Designing a minibinder for a SnoaL-like protein

The target is a SnoaL-like protein from Bacillales, and the sequence shown may be a single domain of it. The site combines a largely hydrophobic helical surface with the edge of a neighbouring strand and the loops nearby.

Target sequence: MYSYIHWHAFFKANTEDNVRKLLAKFEDVCETKVTQSVFERYWKDSSLYDVGFSTPLNKDEITEAVFSTLVISHKLAYTWEVTGPSISESGIWQFRGLTTNTKVTGIEWIQFRLETDS

Starting binder, 70 residues long: MPKLFRFESSDAELEWLISHAEKVSRKMSLRRQVRFLKDAAETFGQAEGVPPEIIRRAEEAYKRALERAN

A model of the two together, with the target as the first chain:
């Protein structure tokens, strides 16, 4: 079961309010809802926030999860580098994507990954 | 140049993905099968790193779903 897509990003933002505005723009562009957002100013570059959040997926099968994730990610960016899906020795599927160019100014680096529920 | 995805996945991973996409789709309503397989075929057809034979298989799976829906 894959209830969520997990996102990790660096947002170009000066304040927490700007981070919240960028998350709202992400929601609008991707036509989804952001949940479980956590962010803090990035210690290596104060022009950035280190942002983590999730969006609903609700798929039972890895194949459905993969293609649904790709459909959603395409709303955000045209070019993604994608790895997997592959299964680990422990039987856990891995699927990840990365882009450094999105349709939302200020979201300059973002990664998605699929994780099974647990 | 508008490539949607660059798959760094192995050919075996991509072959597995499309062969199982059609299999998994059989559990869906015909309407959902068509939408799901259309999305898969478009994704692969507009991507880098997907062998042409795999793209063709994805397109054929979509066409079969359209035929079942008619």
């Amino acid at each position: 079961m894959y209830s969520y897509i997990h996102w990790h990003a660096f947002f170009k933002a000066n304040t927490e309010d700007n981070v919240r505005k960028l998350l709202a723009k992400f929601e609008d562009v991707c036509e989804t809802k952001v949940t479980q957002s956590v962010f803090e100013r990035y210690w290596k570059d104060s022009s950035l926030y280190d942002v983590g959040f999730s969006t609903p997926l609700n798929k039972d099968e890895i194949t459905e999860a993969v293609f649904s994730t790709l459909v959603i990610s395409h709303k955000l960016a045209y070019t993604w580098e994608v790895t997997g899906p592959s299964i680990s020795e422990s039987g856990i599927w891995q699927f990840r994507g990365l882009t450094t160019n999105t349709k939302v100014t200020g979201i300059e680096w973002i990664q998605f990954r699929l994780e099974t529920d647990s | 140049m508008p490539k949607l995805f660059r798959f760094e996945s192995s050919d075996a991973e991509l072959e597995w993905l499309i062969s199982h996409a059609e299999k998994v789709s059989r559990k869906m309503s015909l309407r959902r099968q068509v939408r799901f397989l259309k999305d898969a075929a478009e994704t692969f057809g507009q991507a880098e790193g997907v062998p042409p034979e795999i793209i063709r298989r994805a397109e054929e799976a979509y066409k079969r779903a359209l035929e079942r829906a008619n």

Every structure here is a prediction and every verdict on binding is computed from such structures, so neither is a measurement.

In the starting model, binder residues 4 to 8 run alongside the target strand and form backbone hydrogen bonds with its Trp80 and Val82. Two binder helices cover the target helix that carries Thr63, Glu64, Phe67 and Leo70. Each step edits the best design so far, called the parent sequence, and is compared with it.

Step 1. Would Leu4Val with Glu8Ile hurt the binder's grip on the target?

Result: No, it is predicted to improve it. In the binder's opening loop, Val4 keeps leucine's contact with target His74 and its backbone bond to Trp80. At loop position 8, a glutamate close to target Glu81 gives way to an isoleucine that rests against it. Relief of charge repulsion is a plausible cause, though the edits are not tested separately. Both enter the parent sequence.

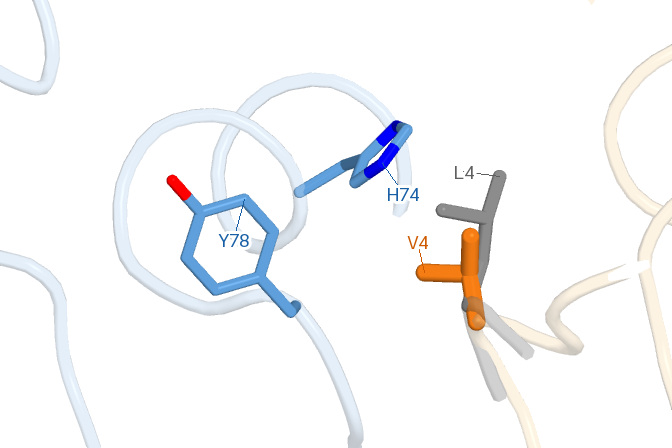
Leu4Val near target His74 and Tyr78, with the old side chain in gray, the new one in orange and target residues in blue. Only one of the repeated predictions is pictured each time, with dashes for its possible hydrogen bonds; the text follows the consensus of the predictions, so the two can differ.

Step 2. Does Arg6Met with Phe36Leu affect how the binder binds?

Result: It seems to: predicted binding weakens greatly. Binder Arg6, on the strand, forms a salt bridge with target Glu81, while Phe36, on the second helix, lies against target Glu64 and Phe67. The edits remove a positive charge and an aromatic ring, and either loss could matter. The variant cannot be placed reliably, so its contacts are unknown. The parent sequence stays.

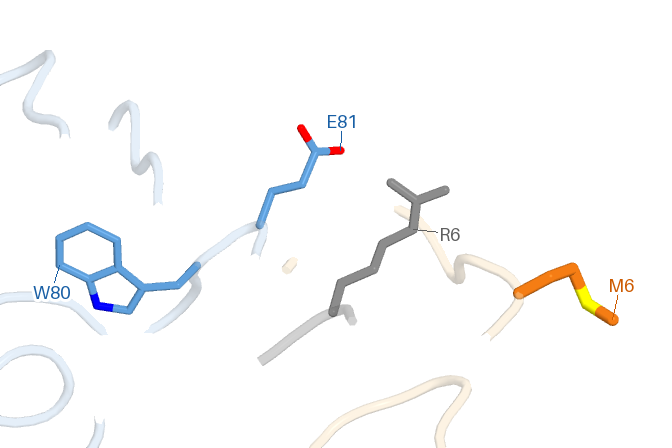
Arg6Met overlaid on the earlier design's pose, beside target Trp80 and Glu81.

Step 3. Does the Ile8Lys variant gain or lose affinity?

Result: It gains predicted affinity. Binder residue 8 keeps its backbone bond to target Val82, and simple packing against Glu81 becomes a salt bridge. An opposite charge appears to suit this acidic neighbour better than a neutral side chain does. Lys8 is carried forward.

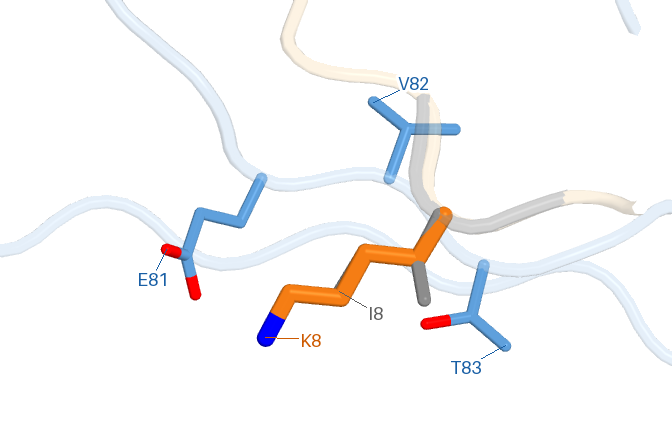
Ile8Lys with target Glu81, Val82 and Thr83.

Step 4. Is binding up, down or flat after Val24Ile?

Result: Up, by a large margin in the prediction. On the binder's first helix, valine touches target Glu61 and Glu64, whereas isoleucine touches Glu61 and Thr63. Binder Trp16 meanwhile loses contact with Thr63. The extra carbon may improve the fit, but so modest a rearrangement hardly explains the size of the gain. Ile24 joins the parent sequence.

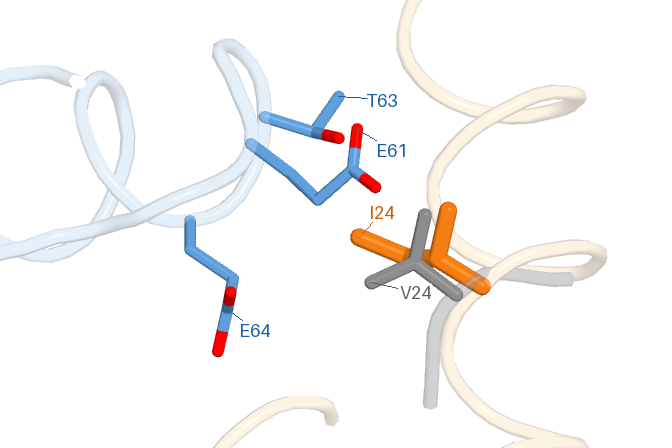
Val24Ile beside target Glu61, Thr63 and Glu64.

Step 5. What does Asp39Asn do to the strength of the complex?

Result: It weakens the modelled complex. Asp39, on the binder's second helix, rests on target Val71, while asparagine only grazes Val71 and Phe67. Binder Thr43 also loses contact with target Leu70. Since the two side chains are similar in size, removing the charge may alter how this helix settles. Asp39 stays.

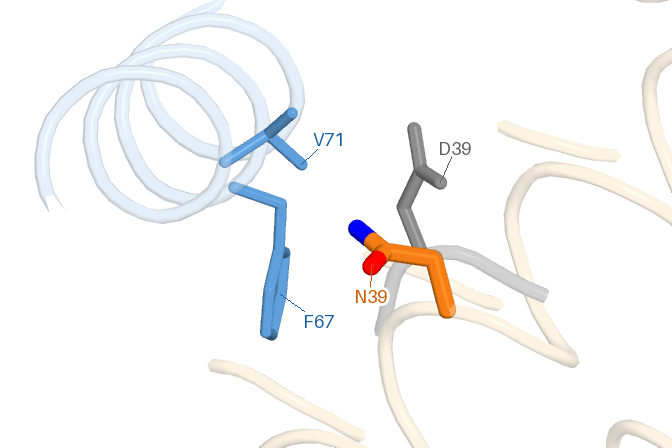
Asp39Asn next to target Phe67 and Val71.

Step 6. Would combining Leu17Ala, Ile24Tyr and Arg32Asp hurt the binder's grip?

Result: Yes, binding is predicted to be much weaker. No dependable placement emerges, so only the old contacts offer clues. Alanine probably cannot fill the space binder Leu17 occupies among target Thr63, Val66, Phe67 and Pro85. Tyrosine may crowd target Glu61 and Thr63, and aspartate puts a negative charge where binder Arg32 pairs with target Glu64. The blame cannot be divided, and all three edits are dropped.

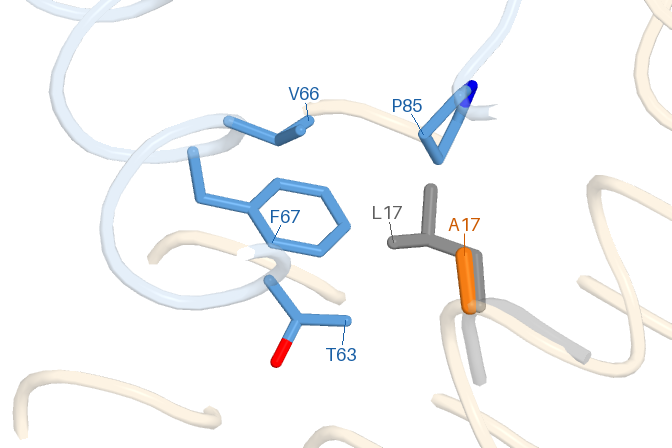
Leu17Ala among target Thr63, Val66, Phe67 and Pro85.

Step 7. Do Ala21Ser, Ala40Val and Thr43Val together affect binding?

Result: They seem to: computed binding improves. On the binder's second helix, position 40 still meets target Phe67, and position 43 still meets Phe67 and Leu70. Position 21, on the first helix, remains marginal, and binder Phe7 loses contact with Leu70. The valines offer more nonpolar surface to a hydrophobic patch, which may explain the gain, although no edit is isolated. All three are kept.

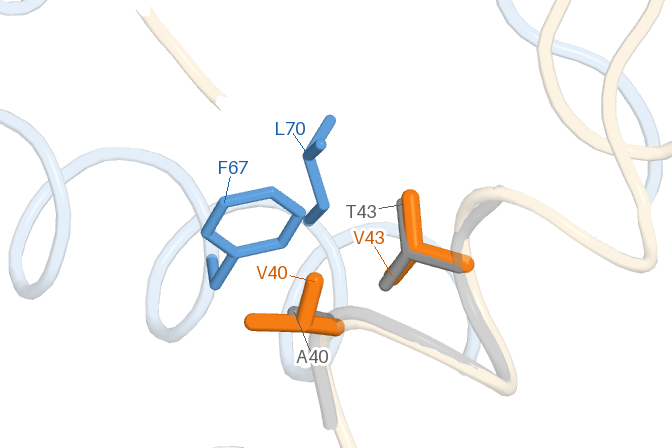
Thr43Val and Ala40Val with target Phe67 and Leu70.

Step 8. Does the variant with His20Glu and Ser21Ala gain or lose affinity?

Result: Neither; predicted affinity is about the same. Binder His20 only brushes target Glu61 and Thr63, whereas glutamate settles against Thr63. Residue 21 stays at the fringe. Binder Phe7 regains target Leu70, but Trp16 loses target Ile62 and Ile24 loses target Glu61, so the shifts may cancel. The parent sequence is unchanged.

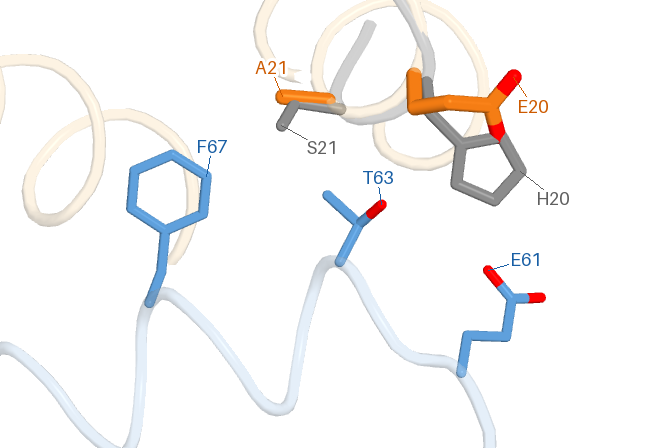
His20Glu and Ser21Ala near target Glu61, Thr63 and Phe67.

Step 9. Is binding up, down or flat after Ser9Phe with Phe36Ser?

Result: Down, and steeply, in the prediction. Binder Ser9, in a loop, hydrogen-bonds to the backbone of target Gly84, and phenylalanine trades that bond for contact with Thr83 and Phe95. At binder position 36, serine gives up the ring's packing against target Phe67 and scarcely reaches Glu64. Binder Leu17 also loses target Val66, though Phe7 regains target Leu70. Either edit could be responsible, and neither is kept.

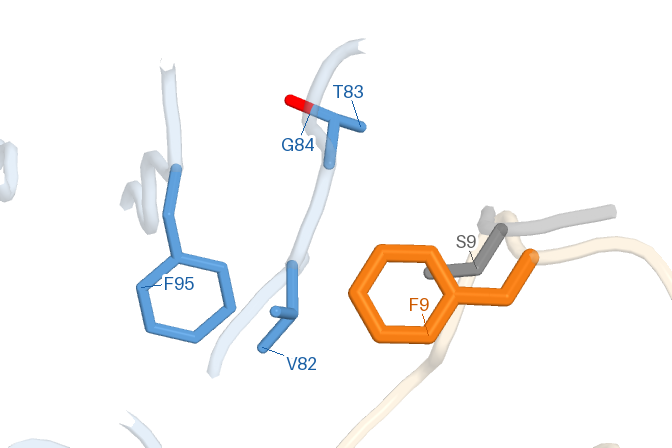
Ser9Phe with target Val82, Thr83, Gly84 and Phe95.

Step 10. What does Phe5Leu do to the strength of the complex?

Result: It is predicted to weaken it greatly. From the binder strand, Phe5 lies against target Leu70 and Trp80, spanning the helix and strand of the site. Leucine keeps Trp80 but meets His74 in place of Leu70, and binder Trp16 loses target Trp93. New contacts from binder Lys8 and Glu13 do not compensate, suggesting that the ring's size and shape matter. Phe5 stays.

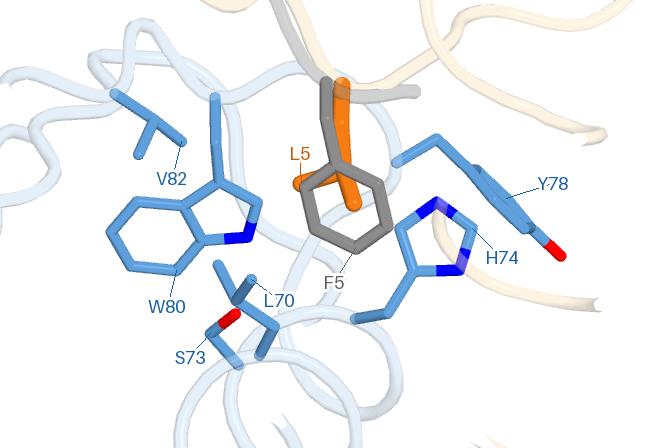
Phe5Leu among target Leu70, Ser73, His74, Tyr78, Trp80 and Val82.

Step 11. Would Phe44Ser hurt the binder's grip?

Result: Yes, it is expected to weaken binding severely. Phe44, on the binder's second helix, sits against target Phe67, while serine makes no lasting contact with the target. A small polar group probably leaves that aromatic ring less well covered. The edit is discarded.

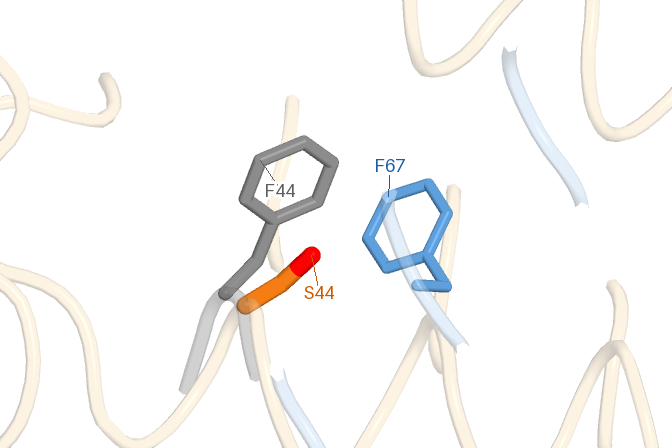
Phe44Ser beside target Phe67.

Step 12. Does Val4Lys affect how the binder binds?

Result: It seems to: predicted binding falls sharply. Binder Val4 touches target His74 and bonds through its backbone to Trp80, but the lysine variant has no trustworthy bound arrangement to inspect. Leucine and valine both make those contacts, so a long, charged side chain may be a poor substitute for nonpolar packing here. Val4 stays.

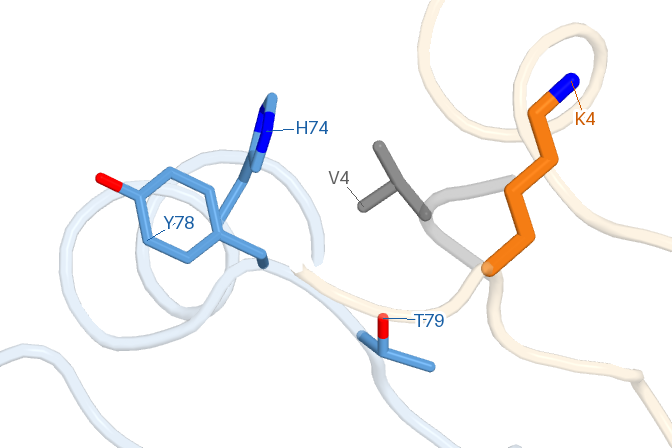
Val4Lys overlaid on the earlier design's pose, near target His74, Tyr78 and Thr79.

Step 13. Does the variant pairing Val4Lys with Lys8Arg gain or lose affinity?

Result: It loses a great deal of predicted affinity. The binder sits differently, with Lys4 making no consistent contact and Arg8 skimming target Glu61 and Thr63. Their backbone bonds to target Trp80 and Val82 are gone. Val4Lys alone already causes a large drop, so this says little about arginine at position 8. Neither edit is kept.

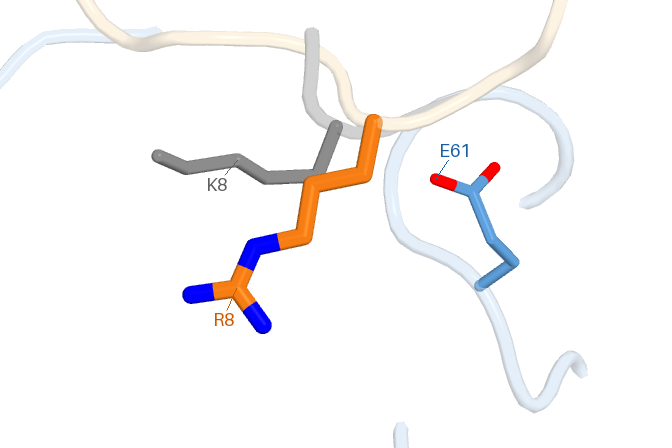
Lys8Arg near target Glu61, with the old binder overlaid on the new pose.

Step 14. Is binding up, down or flat after Ile24Val?

Result: Roughly flat, as modelled. Binder Val24 keeps isoleucine's contacts with target Glu61 and Thr63 and adds Glu64. Reversing step 4 thus fails to erase its large gain. The edits from step 7 may have made the extra carbon less important, since valine now reaches Thr63 too. The parent sequence retains Ile24.

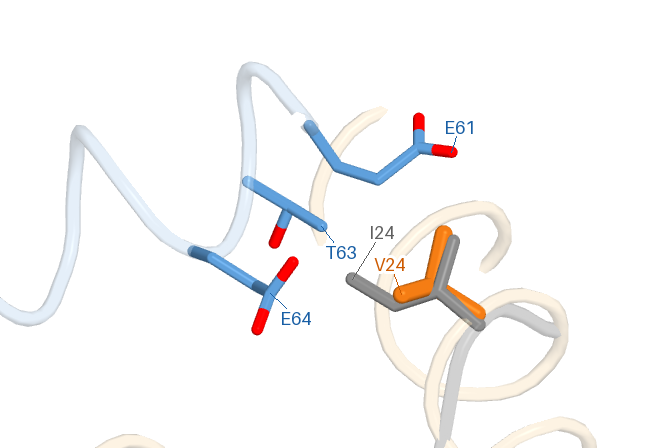
Ile24Val with target Glu61, Thr63 and Glu64.

Step 15. What does His20Met do to the strength of the complex?

Result: Nothing notable is predicted. On the binder's first helix, histidine lightly touches target Glu61 and Thr63, and methionine only grazes Thr63. Binder Ile24 loses Glu61 at no evident cost. Together with step 8, this suggests a tolerant position at the rim of the interface. His20 stays.

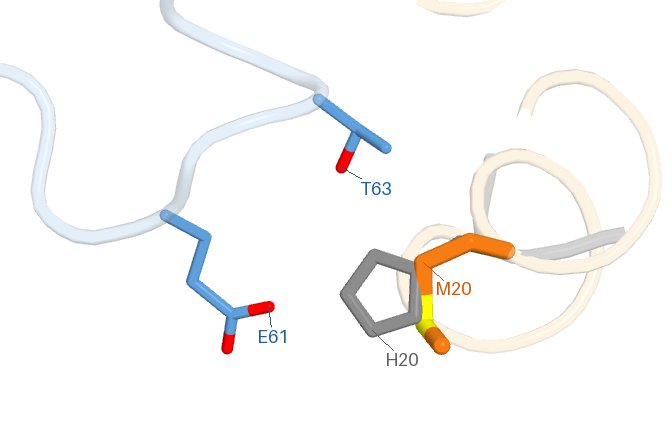
His20Met near target Glu61 and Thr63.

Step 16. Would Ser9Tyr hurt the binder's grip?

Result: Yes, computed binding is far weaker. Tyrosine keeps the hydrogen bond to target Gly84 and also leans against that residue. However, binder Arg6 and Lys8 lose their backbone bonds to target Val82, and Trp16 loses target Ile62. Binder Arg32 gains a salt bridge to target Asp60, while Arg35 approaches the like-charged target Lys59. A bulky ring probably disturbs the fit at this end of the strand, which would also agree with step 9. Ser9 stays.

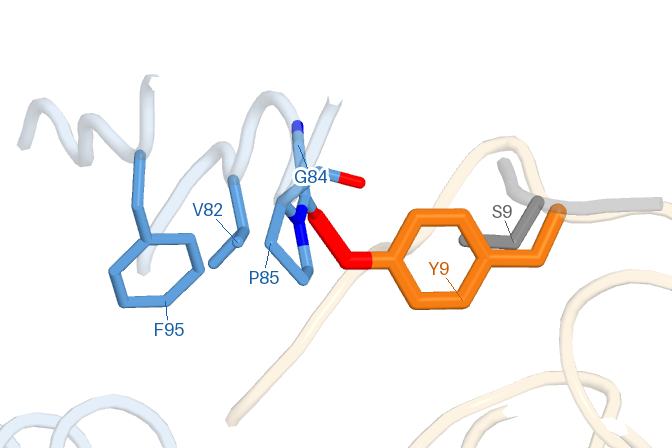
Ser9Tyr with target Val82, Gly84, Pro85 and Phe95, the old binder overlaid on the new pose.

Step 17. Does Val43Tyr affect binding?

Result: It appears to: predicted binding drops a long way. Binder Val43 lies against target Phe67 and Leu70. Tyrosine keeps Leu70, reaches Val71 and hydrogen-bonds to His74, but leaves Phe67. Binder Phe5 also picks up target Ser73. Threonine and valine both touch Phe67, so a compact fit there may be worth more than the added reach. The edit is dropped.

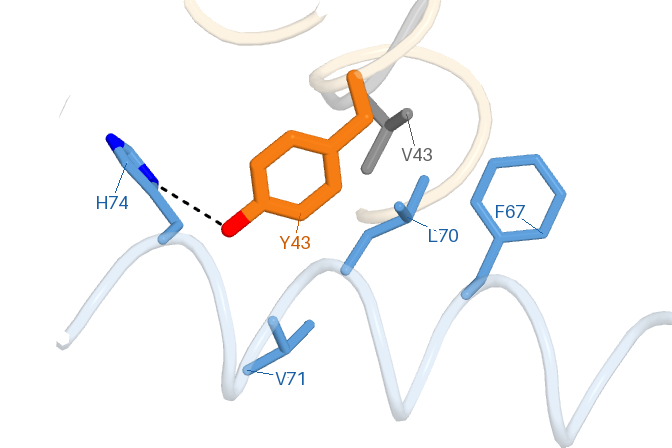
Val43Tyr among target Phe67, Leu70, Val71 and His74.

Step 18. Does the Arg6Pro variant gain or lose affinity?

Result: It loses heavily in predicted affinity. Binder Arg6 makes backbone bonds with target Trp80 and Val82 and a salt bridge with Glu81. Proline lacks both the backbone amide hydrogen and the charge, so it probably disrupts this pairing, although the variant's placement is too uncertain to confirm that. Arg6 stays.

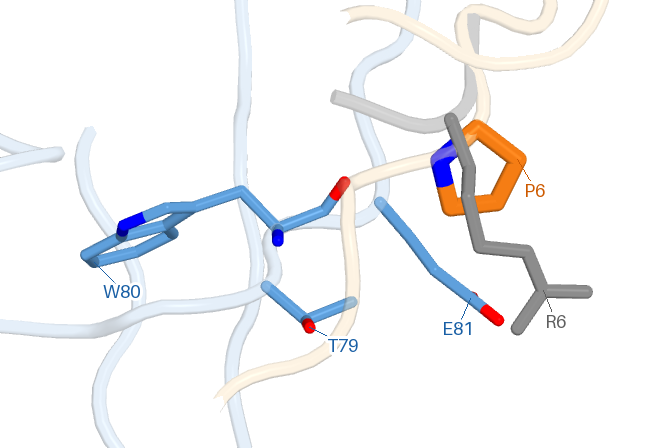
Arg6Pro overlaid on the earlier design's pose, beside target Thr79, Trp80 and Glu81.

The best design overall is the parent sequence from step 7, which is predicted to bind far better than the start. It carries Leu4Val, Glu8Lys, Ala21Ser, Val24Ile, Ala40Val and Thr43Val, and its interface is modelled with confidence.

Final sequence: MPKVFRFKSSDAELEWLISHSEKISRKMSLRRQVRFLKDVAEVFGQAEGVPPEIIRRAEEAYKRALERAN

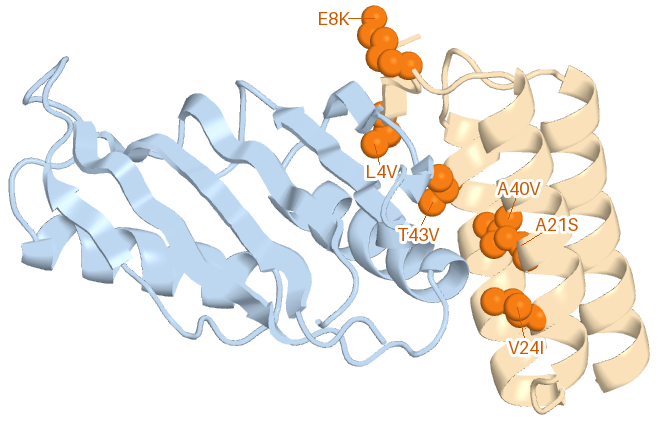
The whole final complex, with the target in pale blue, the binder in pale orange and side chains that differ from the start as orange spheres.

Along the target strand, the predictions favor a binder that keeps its backbone paired with Trp80 and Val82. They favor an aliphatic side chain at binder position 4, phenylalanine at 5, arginine at 6 facing target Glu81, and a small serine at 9 beside target Gly84. Lysine does best at position 8, although its salt bridge is absent from the final model.

Over the target helix, they favor hydrophobic cover for Phe67 and Leu70, with binder Phe44 and compact residues such as valine at 40 and 43, and they prefer aspartate to asparagine at 39. Binder Leu17, Phe36 and the Arg32 salt bridge to target Glu64 look worth keeping, though these positions, like 40, are changed only in combination. In the final setting, position 24 accepts isoleucine or valine, and position 20 tolerates variety.

The predictions argue against lysine at binder position 4, proline at 6, large rings at 9 or 43, and trimming Phe5 to leucine or Phe44 to serine. They also give little reward for new contacts that come at the expense of strand pairing or the packing around target Phe67.